# Designing a minibinder for a RES domain protein

The target is a RES domain-containing protein from Acidobacteriota, possibly represented here by a single domain.

Target sequence: MRFWRICRRRYAAEAASGKGARLYGGRWNSRGLTVVYTSTSLALAAVETFVNLEPNLRPNDLVSIEGEIPEAVEIARVDVKALSANWHQTRDESLRRFGDDWVHAGEQVALLVPSVAIPGEWNLLLNPAHRDFSRINFREPQPFEFDLRMFK

The site spans helices, strands and loops, mixing charged, polar and hydrophobic side chains. The binder is a helical minibinder of 64 residues.

Starting binder sequence: SDEYREEAIALIRKLKKRYEERINAGGSSAQDIEEDRRYKAKAKALLKKIGISYEEAVKIVLSE

Folding the sequences together gives this model.
């Protein structure tokens, strides 16, 4: 399975570390737990970055990092029916609890989670502490820029 | 007036840092966006008192 992460060039060497999610928490993890957030397409990664962007404060040094999980490696998937009815709300701590439980169980290196930004699309969480993490291939960072028409 | 300028610049630096943190962490919540809206509004109010536009103040922060 291929995946993409967008980050600043200065953090590209740490993009697979999960330090940002550990320090600040995320939608699917509590602060203190190490998780790498990625998307199942470059377009989705771009949208996920864009919706969090303050247009006037946009960095000029974004990169995209493509990776791949070998087909033989098991990937878990969130059962959307098992989530709360309001799971798409941004204050729903149930998503954070779900992700924390997944990390603690430690059964798979990766988890497919539904995107809030684009319904029907999927993001991919990676667990750097899982024994199969070393089997994930991360490619060299590539310069990334939004099309300027997105800021009109 | 120096106090207002310094406080407004600090809020804009905070906004910049929060955006960068979300890129590193892989997303934000609506709560995060609402807090950013409040910080931006406060910075604009301070700048208005001293006749500086938000865009001018952002250019200062980005030139750092």
């Amino acid at each position: 399975m291929r995946f993409w992460r967008i980050c600043r060039r200065r953090y590209a060497a740490e993009a697979a570390s999960g330090k940002g999610a550990r320090l600040y928490g995320g939608r699917w993890n509590s602060r203190g737990l190490t998780v790498v957030y990625t998307s199942t397409s470059l377009a989705l990664a771009a949208v996920e970055t864009f919706v969090n962007l303050e247009p006037n404060l946009r960095p000029n040094d974004l990169v995209s990092i493509e990776g791949e999980i070998p087909e033989a490696v098991e990937i878990a998937r969130v059962d959307v029916k098992a989530l709360s009815a309001n799971w798409h709300q941004t204050r729903d701590e149930s998503l954070r609890r779900f992700g924390d439980d997944w990390v603690h169980a430690g059964e798979q290196v990766a988890l497919l989670v539904p995107s809030v930004a684009i319904p029907g699309e999927w993001n991919l969480l990676l667990n750097p502490a899982h024994r199969d993490f070393s089997r994930i291939n991360f490619r060299e960072p590539q310069p990334f820029e939004f099309d300027l028409r997105m800021f009109k | 007036s120096d106090e207002y300028r310094e406080e407004a610049i600090a809020l804009i630096r905070k906004l910049k840092k929060r955006y960068e943190e979300r890129i590193n962490a892989g997303g934000s919540s609506a709560q995060d966006i609402e807090e950013d809206r409040r910080y931006k509004a406060k910075a604009k109010a301070l700048l208005k008192k001293i006749g500086i536009s938000y865009e001018e103040a952002v250019k200062i922060v980005l030139s750092e």

All structures and binding outcomes here are computed predictions, not measurements. Each round makes substitutions in the parent, the best binder so far.

## Round 1: R22->Y + I33->V + E55->P

Problem: What does R22->Y + I33->V + E55->P, a substitution in each helix, do?

Solution: Predicted binding is essentially unchanged, and the parent stays. Neither design can be placed reliably on the target, so there are no contacts to compare.

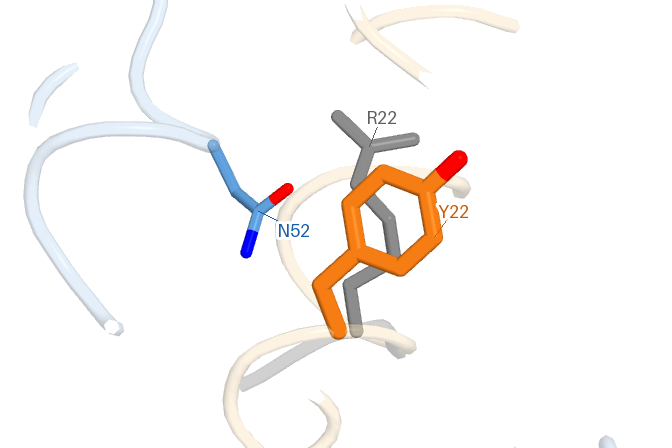
R22->Y beside target N52, with the old side chain gray, the new one orange and the target blue. These views use one predicted model apiece and draw its polar contacts as dashes; a bond that most other predictions lack is treated as absent in the text.

## Round 2: A25->G

Problem: Does removing a methyl group from helix 1 with A25->G matter?

Solution: It makes little difference to predicted binding and is not kept. The glycine grazes the target around G20, A21 and G25, but has no side chain to bury there.

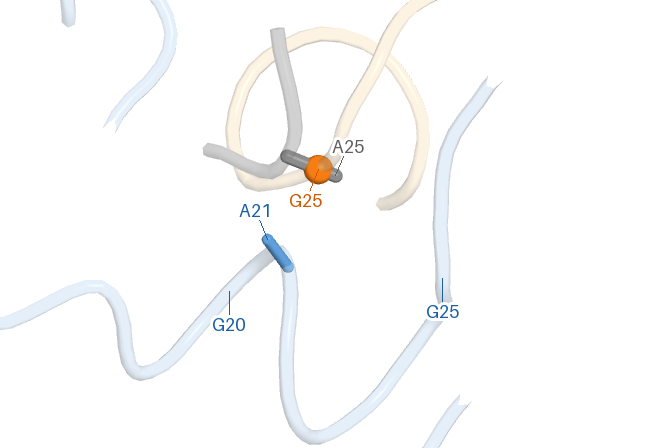
A25->G with target G20, A21 and G25.

## Round 3: V58->A

Problem: What happens when V58->A shortens a side chain in helix 3?

Solution: This is predicted to stabilize the complex, and the variant becomes the parent. The binder now has a credible placement, with its A58 against target N56. The smaller side chain may let helix 3 approach that loop.

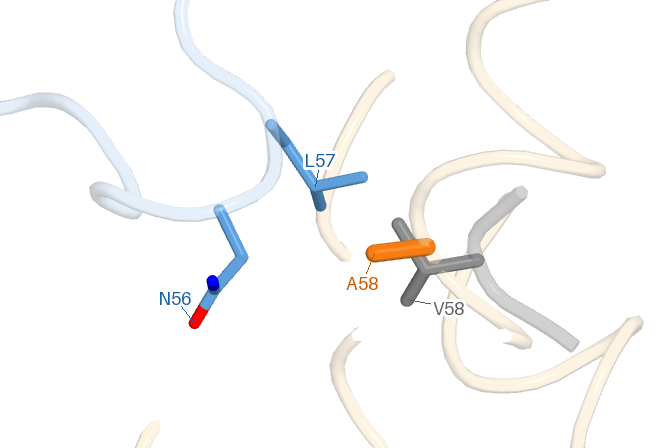
V58->A with target N56 and L57.

## Round 4: E21->L + S29->Q + A30->Q

Problem: How does E21->L + S29->Q + A30->Q fare in helix 1 and the following loop?

Solution: Predicted binding is reduced, so the parent stays. Binder position 21 still rests on target Y24. The new Q29 trades packing on target R91 for a hydrogen bond to target R96, while Q30 only brushes R91. Target N52 gains a hydrogen bond from the binder's S28 backbone but loses its bond to binder R22, a possible cost.

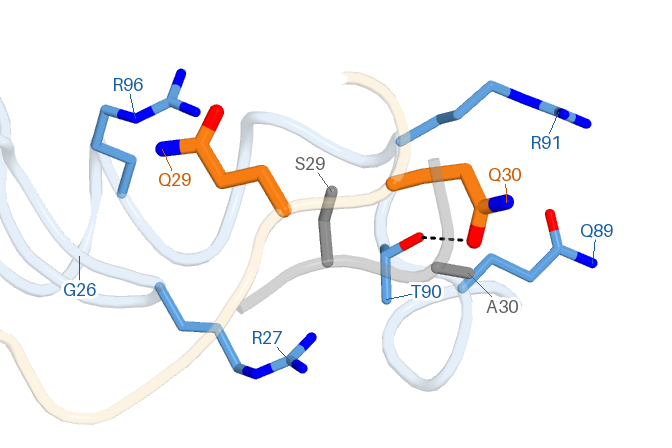
S29->Q + A30->Q with target residues including R91 and R96.

## Round 5: E20->D

Problem: Does shortening an acidic side chain in helix 1, E20->D, change anything?

Solution: Predicted binding holds about level, and the parent is retained. Either carboxylate forms a salt bridge with target R8, suggesting that this pairing tolerates both lengths.

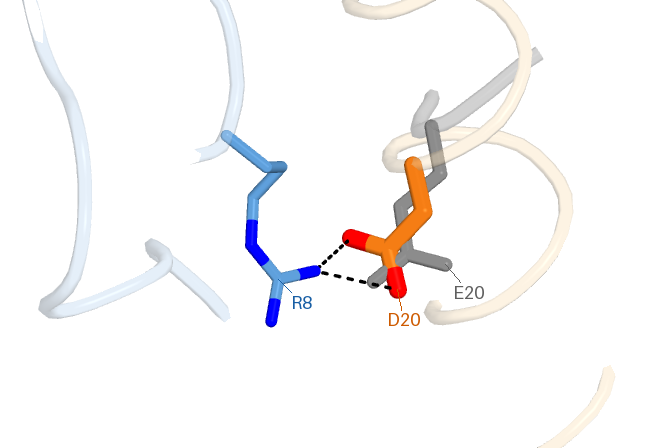
E20->D with target R8.

## Round 6: L15->Y + S29->Y

Problem: What follows from placing tyrosines in helix 1 and the loop, L15->Y + S29->Y?

Solution: The variant is a poorer predicted binder and is dropped. The parent's L15 skims target L57 and its S29 lies against target R91, whereas the variant has no reliable placement. Either ring might be too bulky.

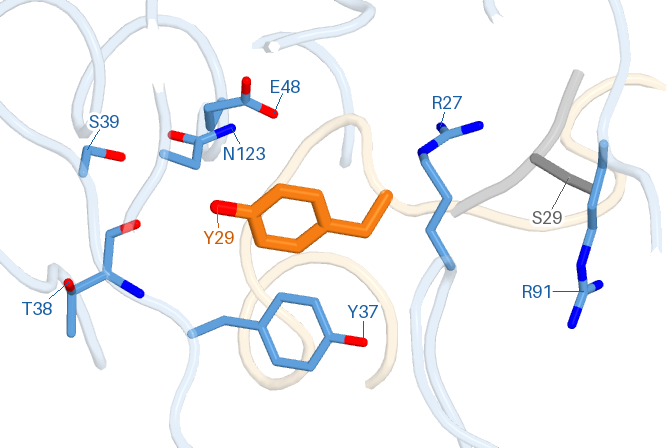
S29->Y overlaid on the parent's pose, near target R27, Y37, E48 and R91.

## Round 7: D32->N + L62->F

Problem: How does the complex respond to D32->N + L62->F, in the loop and helix 3?

Solution: Predicted binding is sharply reduced, and the parent stays. Binder D32 only grazes target R91, while binder L62 makes hydrophobic contact with target L57. The variant cannot be docked with confidence. Phenylalanine may disrupt the leucine pairing, though its effect is not isolated.

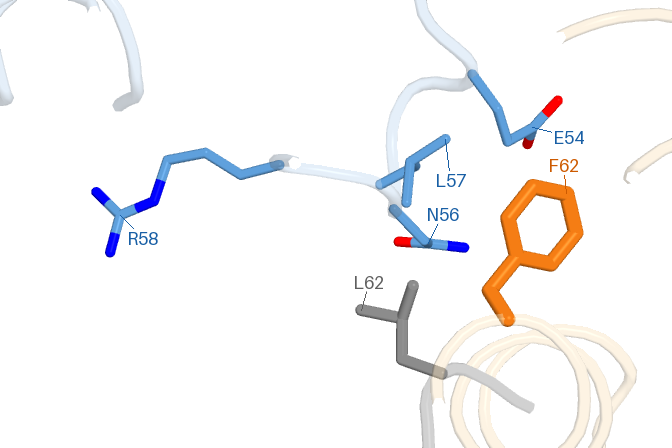
L62->F with target E54, N56, L57 and R58.

## Round 8: R22->D + S28->G + A30->I

Problem: What comes of R22->D + S28->G + A30->I, which reverses a helix 1 charge and alters the loop?

Solution: The set is predicted to destabilize the complex and is discarded. The parent's R22 and S28 hydrogen-bond to target N52, while its A30 has no steady partner. Removing those bonding side chains may be why the variant's placement is uncertain.

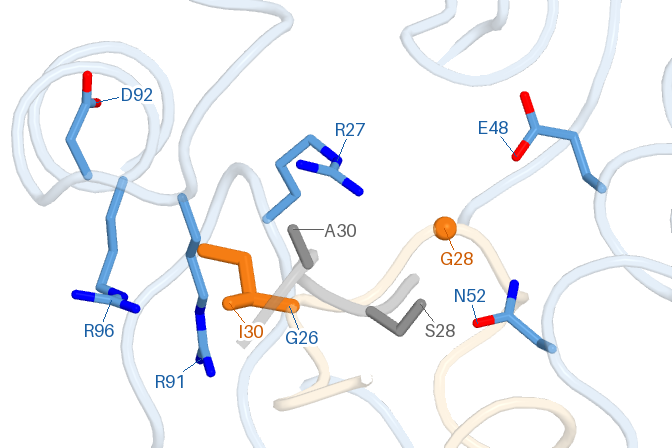
S28->G + A30->I overlaid on the parent's pose, near target G26, R27, N52 and R91.

## Round 9: E21->R + R22->N + N24->F

Problem: What does E21->R + R22->N + N24->F do in helix 1?

Solution: It gives a poorer predicted binder, leaving the parent in place. Binder position 21 still meets target Y24, and F24 extends its packing from target Y11 to K19 and G20. However, the shorter binder N22 hardly reaches target N52 and loses arginine's hydrogen bond, which may outweigh the added packing.

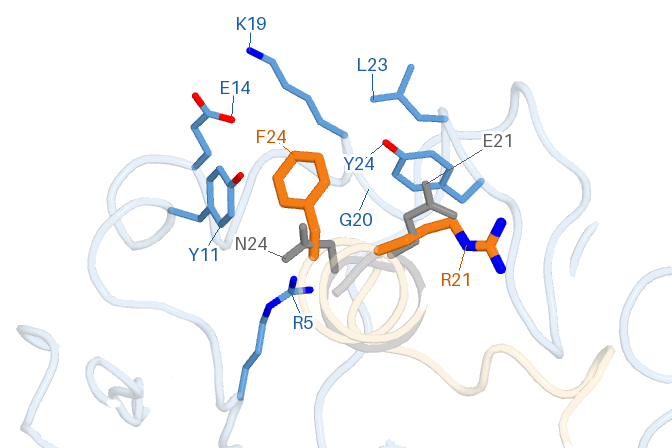
E21->R + N24->F with target residues including Y11, K19, G20 and Y24.

## Round 10: L15->F + G26->M

Problem: How do larger hydrophobic residues, L15->F + G26->M, affect helix 1 and the loop?

Solution: They are predicted to destabilize the complex greatly and are rejected. The parent's light contacts, L15 with target L57 and G26 with target Y37, give way to an uncertain placement. The loop may need glycine's small size or flexibility, but either substitution could be responsible.

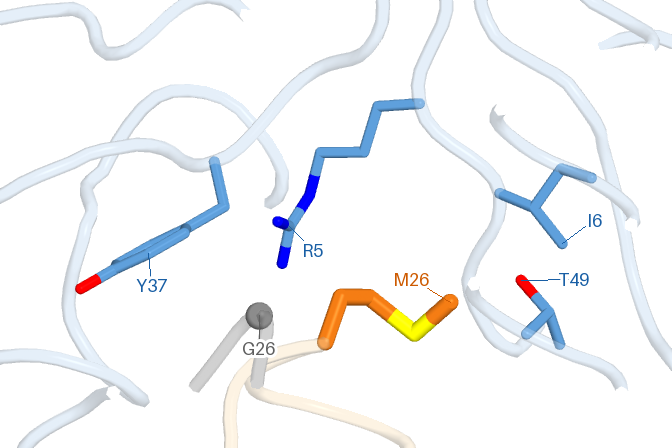
G26->M with target R5, I6, Y37 and T49.

## Round 11: L15->S + N24->Y

Problem: What is the effect of L15->S + N24->Y in helix 1?

Solution: Predicted binding is improved, and both substitutions carry forward. Binder position 15 still just skims target L57. Binder Y24 keeps the backbone hydrogen bond to target R5 and the packing on Y11, then spreads over target E14, K19, G20 and Y24, hydrogen-bonding to E14. A broad ring with a polar tip seems to suit this patch. Binder K16 also moves away from the like charge of target R8, so the credit may be shared.

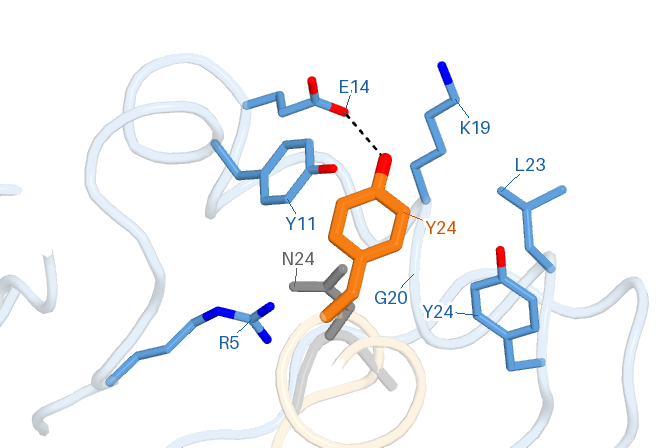
N24->Y with target residues including R5, Y11, E14 and K19.

## Round 12: Y19->Q

Problem: What happens when Y19->Q swaps a ring for an amide in helix 1?

Solution: The result is a better predicted binder and the next parent. Glutamine gives up packing on target L57 and P59, but retains contact with L53 and the hydrogen bond to L57's backbone. It also bonds to the backbone of target E54, so a flexible amide may match this loop better. Elsewhere, binder E20 gains a salt bridge with target R10.

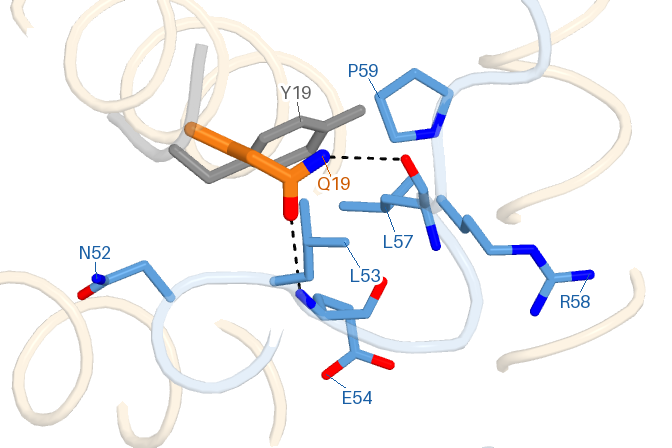
Y19->Q with target residues including L53, E54, L57 and P59.

## Round 13: E20->D + A25->Q + Y54->H

Problem: How does E20->D + A25->Q + Y54->H play out across helices 1 and 3?

Solution: Together they are predicted to stabilize the complex, and all are kept. Binder D20 holds the salt bridge to target R8 but loses R10. The longer Q25 reaches beyond target G20 to G26 and Y37. Binder H54 preserves packing on target E54 and N56 and adds a hydrogen bond to N56. These additions plausibly drive the gain, though neither is tested alone here.

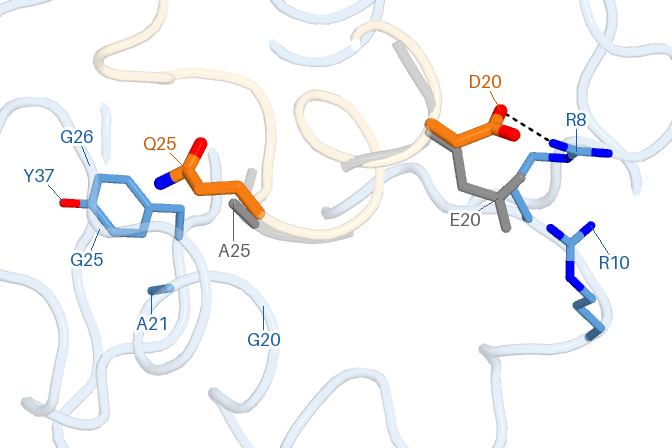
E20->D + A25->Q with target residues including R8, R10, G26 and Y37.

## Round 14: A58->N

Problem: What does a larger, polar side chain, A58->N, do in helix 3?

Solution: Predicted binding falls steeply, so alanine stays. Binder position 58 shifts from target N56 to L57, and binder H54 loses its packing on target E54 and its hydrogen bond to N56. Since valine also fares worse than alanine, space here is probably tight.

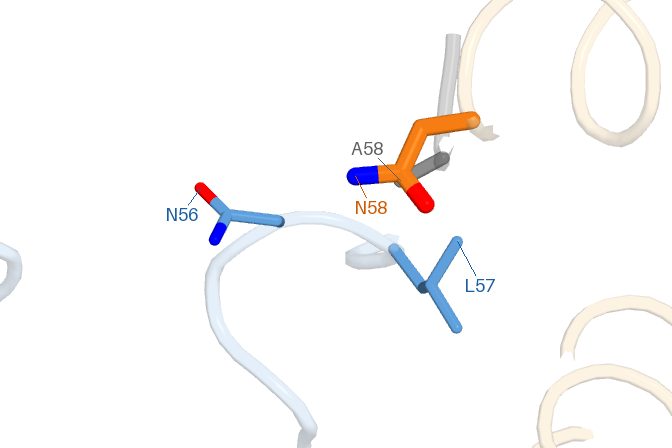
A58->N with target N56 and L57.

## Round 15: H54->L

Problem: What if H54->L puts an aliphatic side chain in helix 3?

Solution: This is a much poorer predicted binder, and histidine is retained. Leucine scarcely meets target N56, cannot hydrogen-bond through its side chain, and leaves target E54. Binder E55 also loses contact with N56. This polar patch appears to prefer a polar ring.

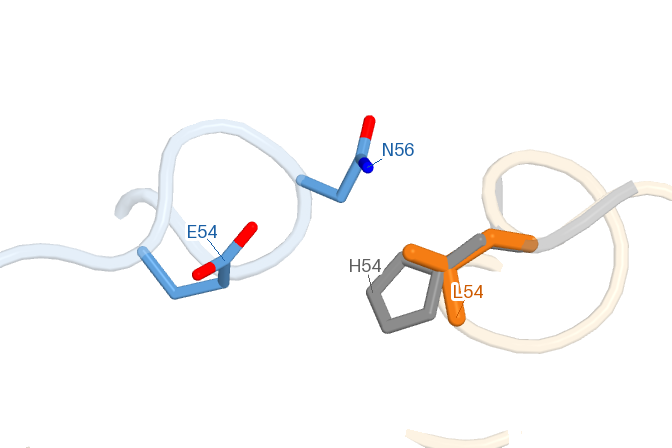
H54->L with target E54 and N56.

## Round 16: R22->E + Y24->L + E55->K

Problem: What results from R22->E + Y24->L + E55->K in helices 1 and 3?

Solution: Predicted binding is reduced, and the parent stands. Binder E22 still touches target N52 but cannot donate arginine's hydrogen bond. Binder L24 keeps target R5, Y11 and G20 while losing E14, K19 and Y24. Binder position 55 stays against target N56, so the helix 1 losses are the likelier causes.

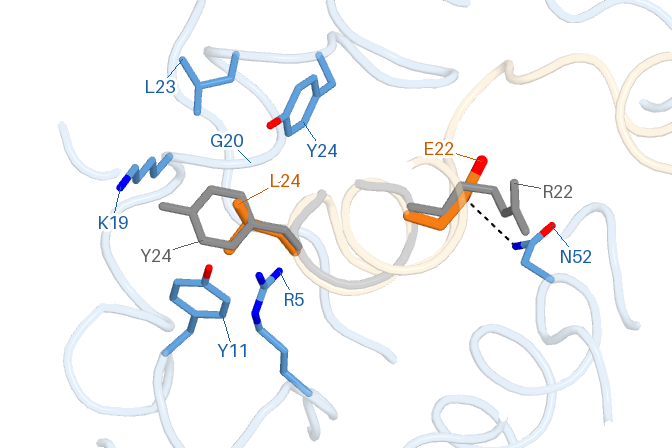
R22->E + Y24->L with target residues including R5, Y11, Y24 and N52.

## What this target wants

The best design comes from round 13. It is a far better predicted binder than the start, with a confidently modelled interface, and carries L15->S + Y19->Q + E20->D + N24->Y + A25->Q + Y54->H + V58->A.

Final binder sequence: SDEYREEAIALIRKSKKRQDERIYQGGSSAQDIEEDRRYKAKAKALLKKIGISHEEAAKIVLSE

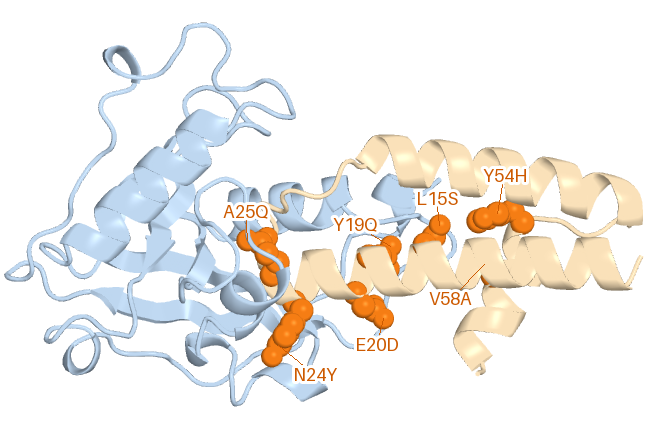
The final complex, with the target pale blue, the binder pale orange and side chains that differ from the start as orange spheres.

In binder helix 1, the predictions favor hydrogen-bond donors facing the target's backbone: glutamine at 19 for target E54 and L57, and probably arginine at 22 for target N52. They also support an acid at 20 for target R8. The evidence for tyrosine at 24, near target Y11 and E14, and glutamine at 25, near target Y37, comes from combined substitutions.

In helix 3, the predictions favor a hydrogen-bonding histidine at 54 and a small alanine at 58, both against target N56, with leucine retained at 62 against target L57. They disfavor leucine at 54 and larger residues at 58. Less certainly, they argue against replacing binder R22 or adding bulk at binder positions 15, 26, 29, 30 and 62.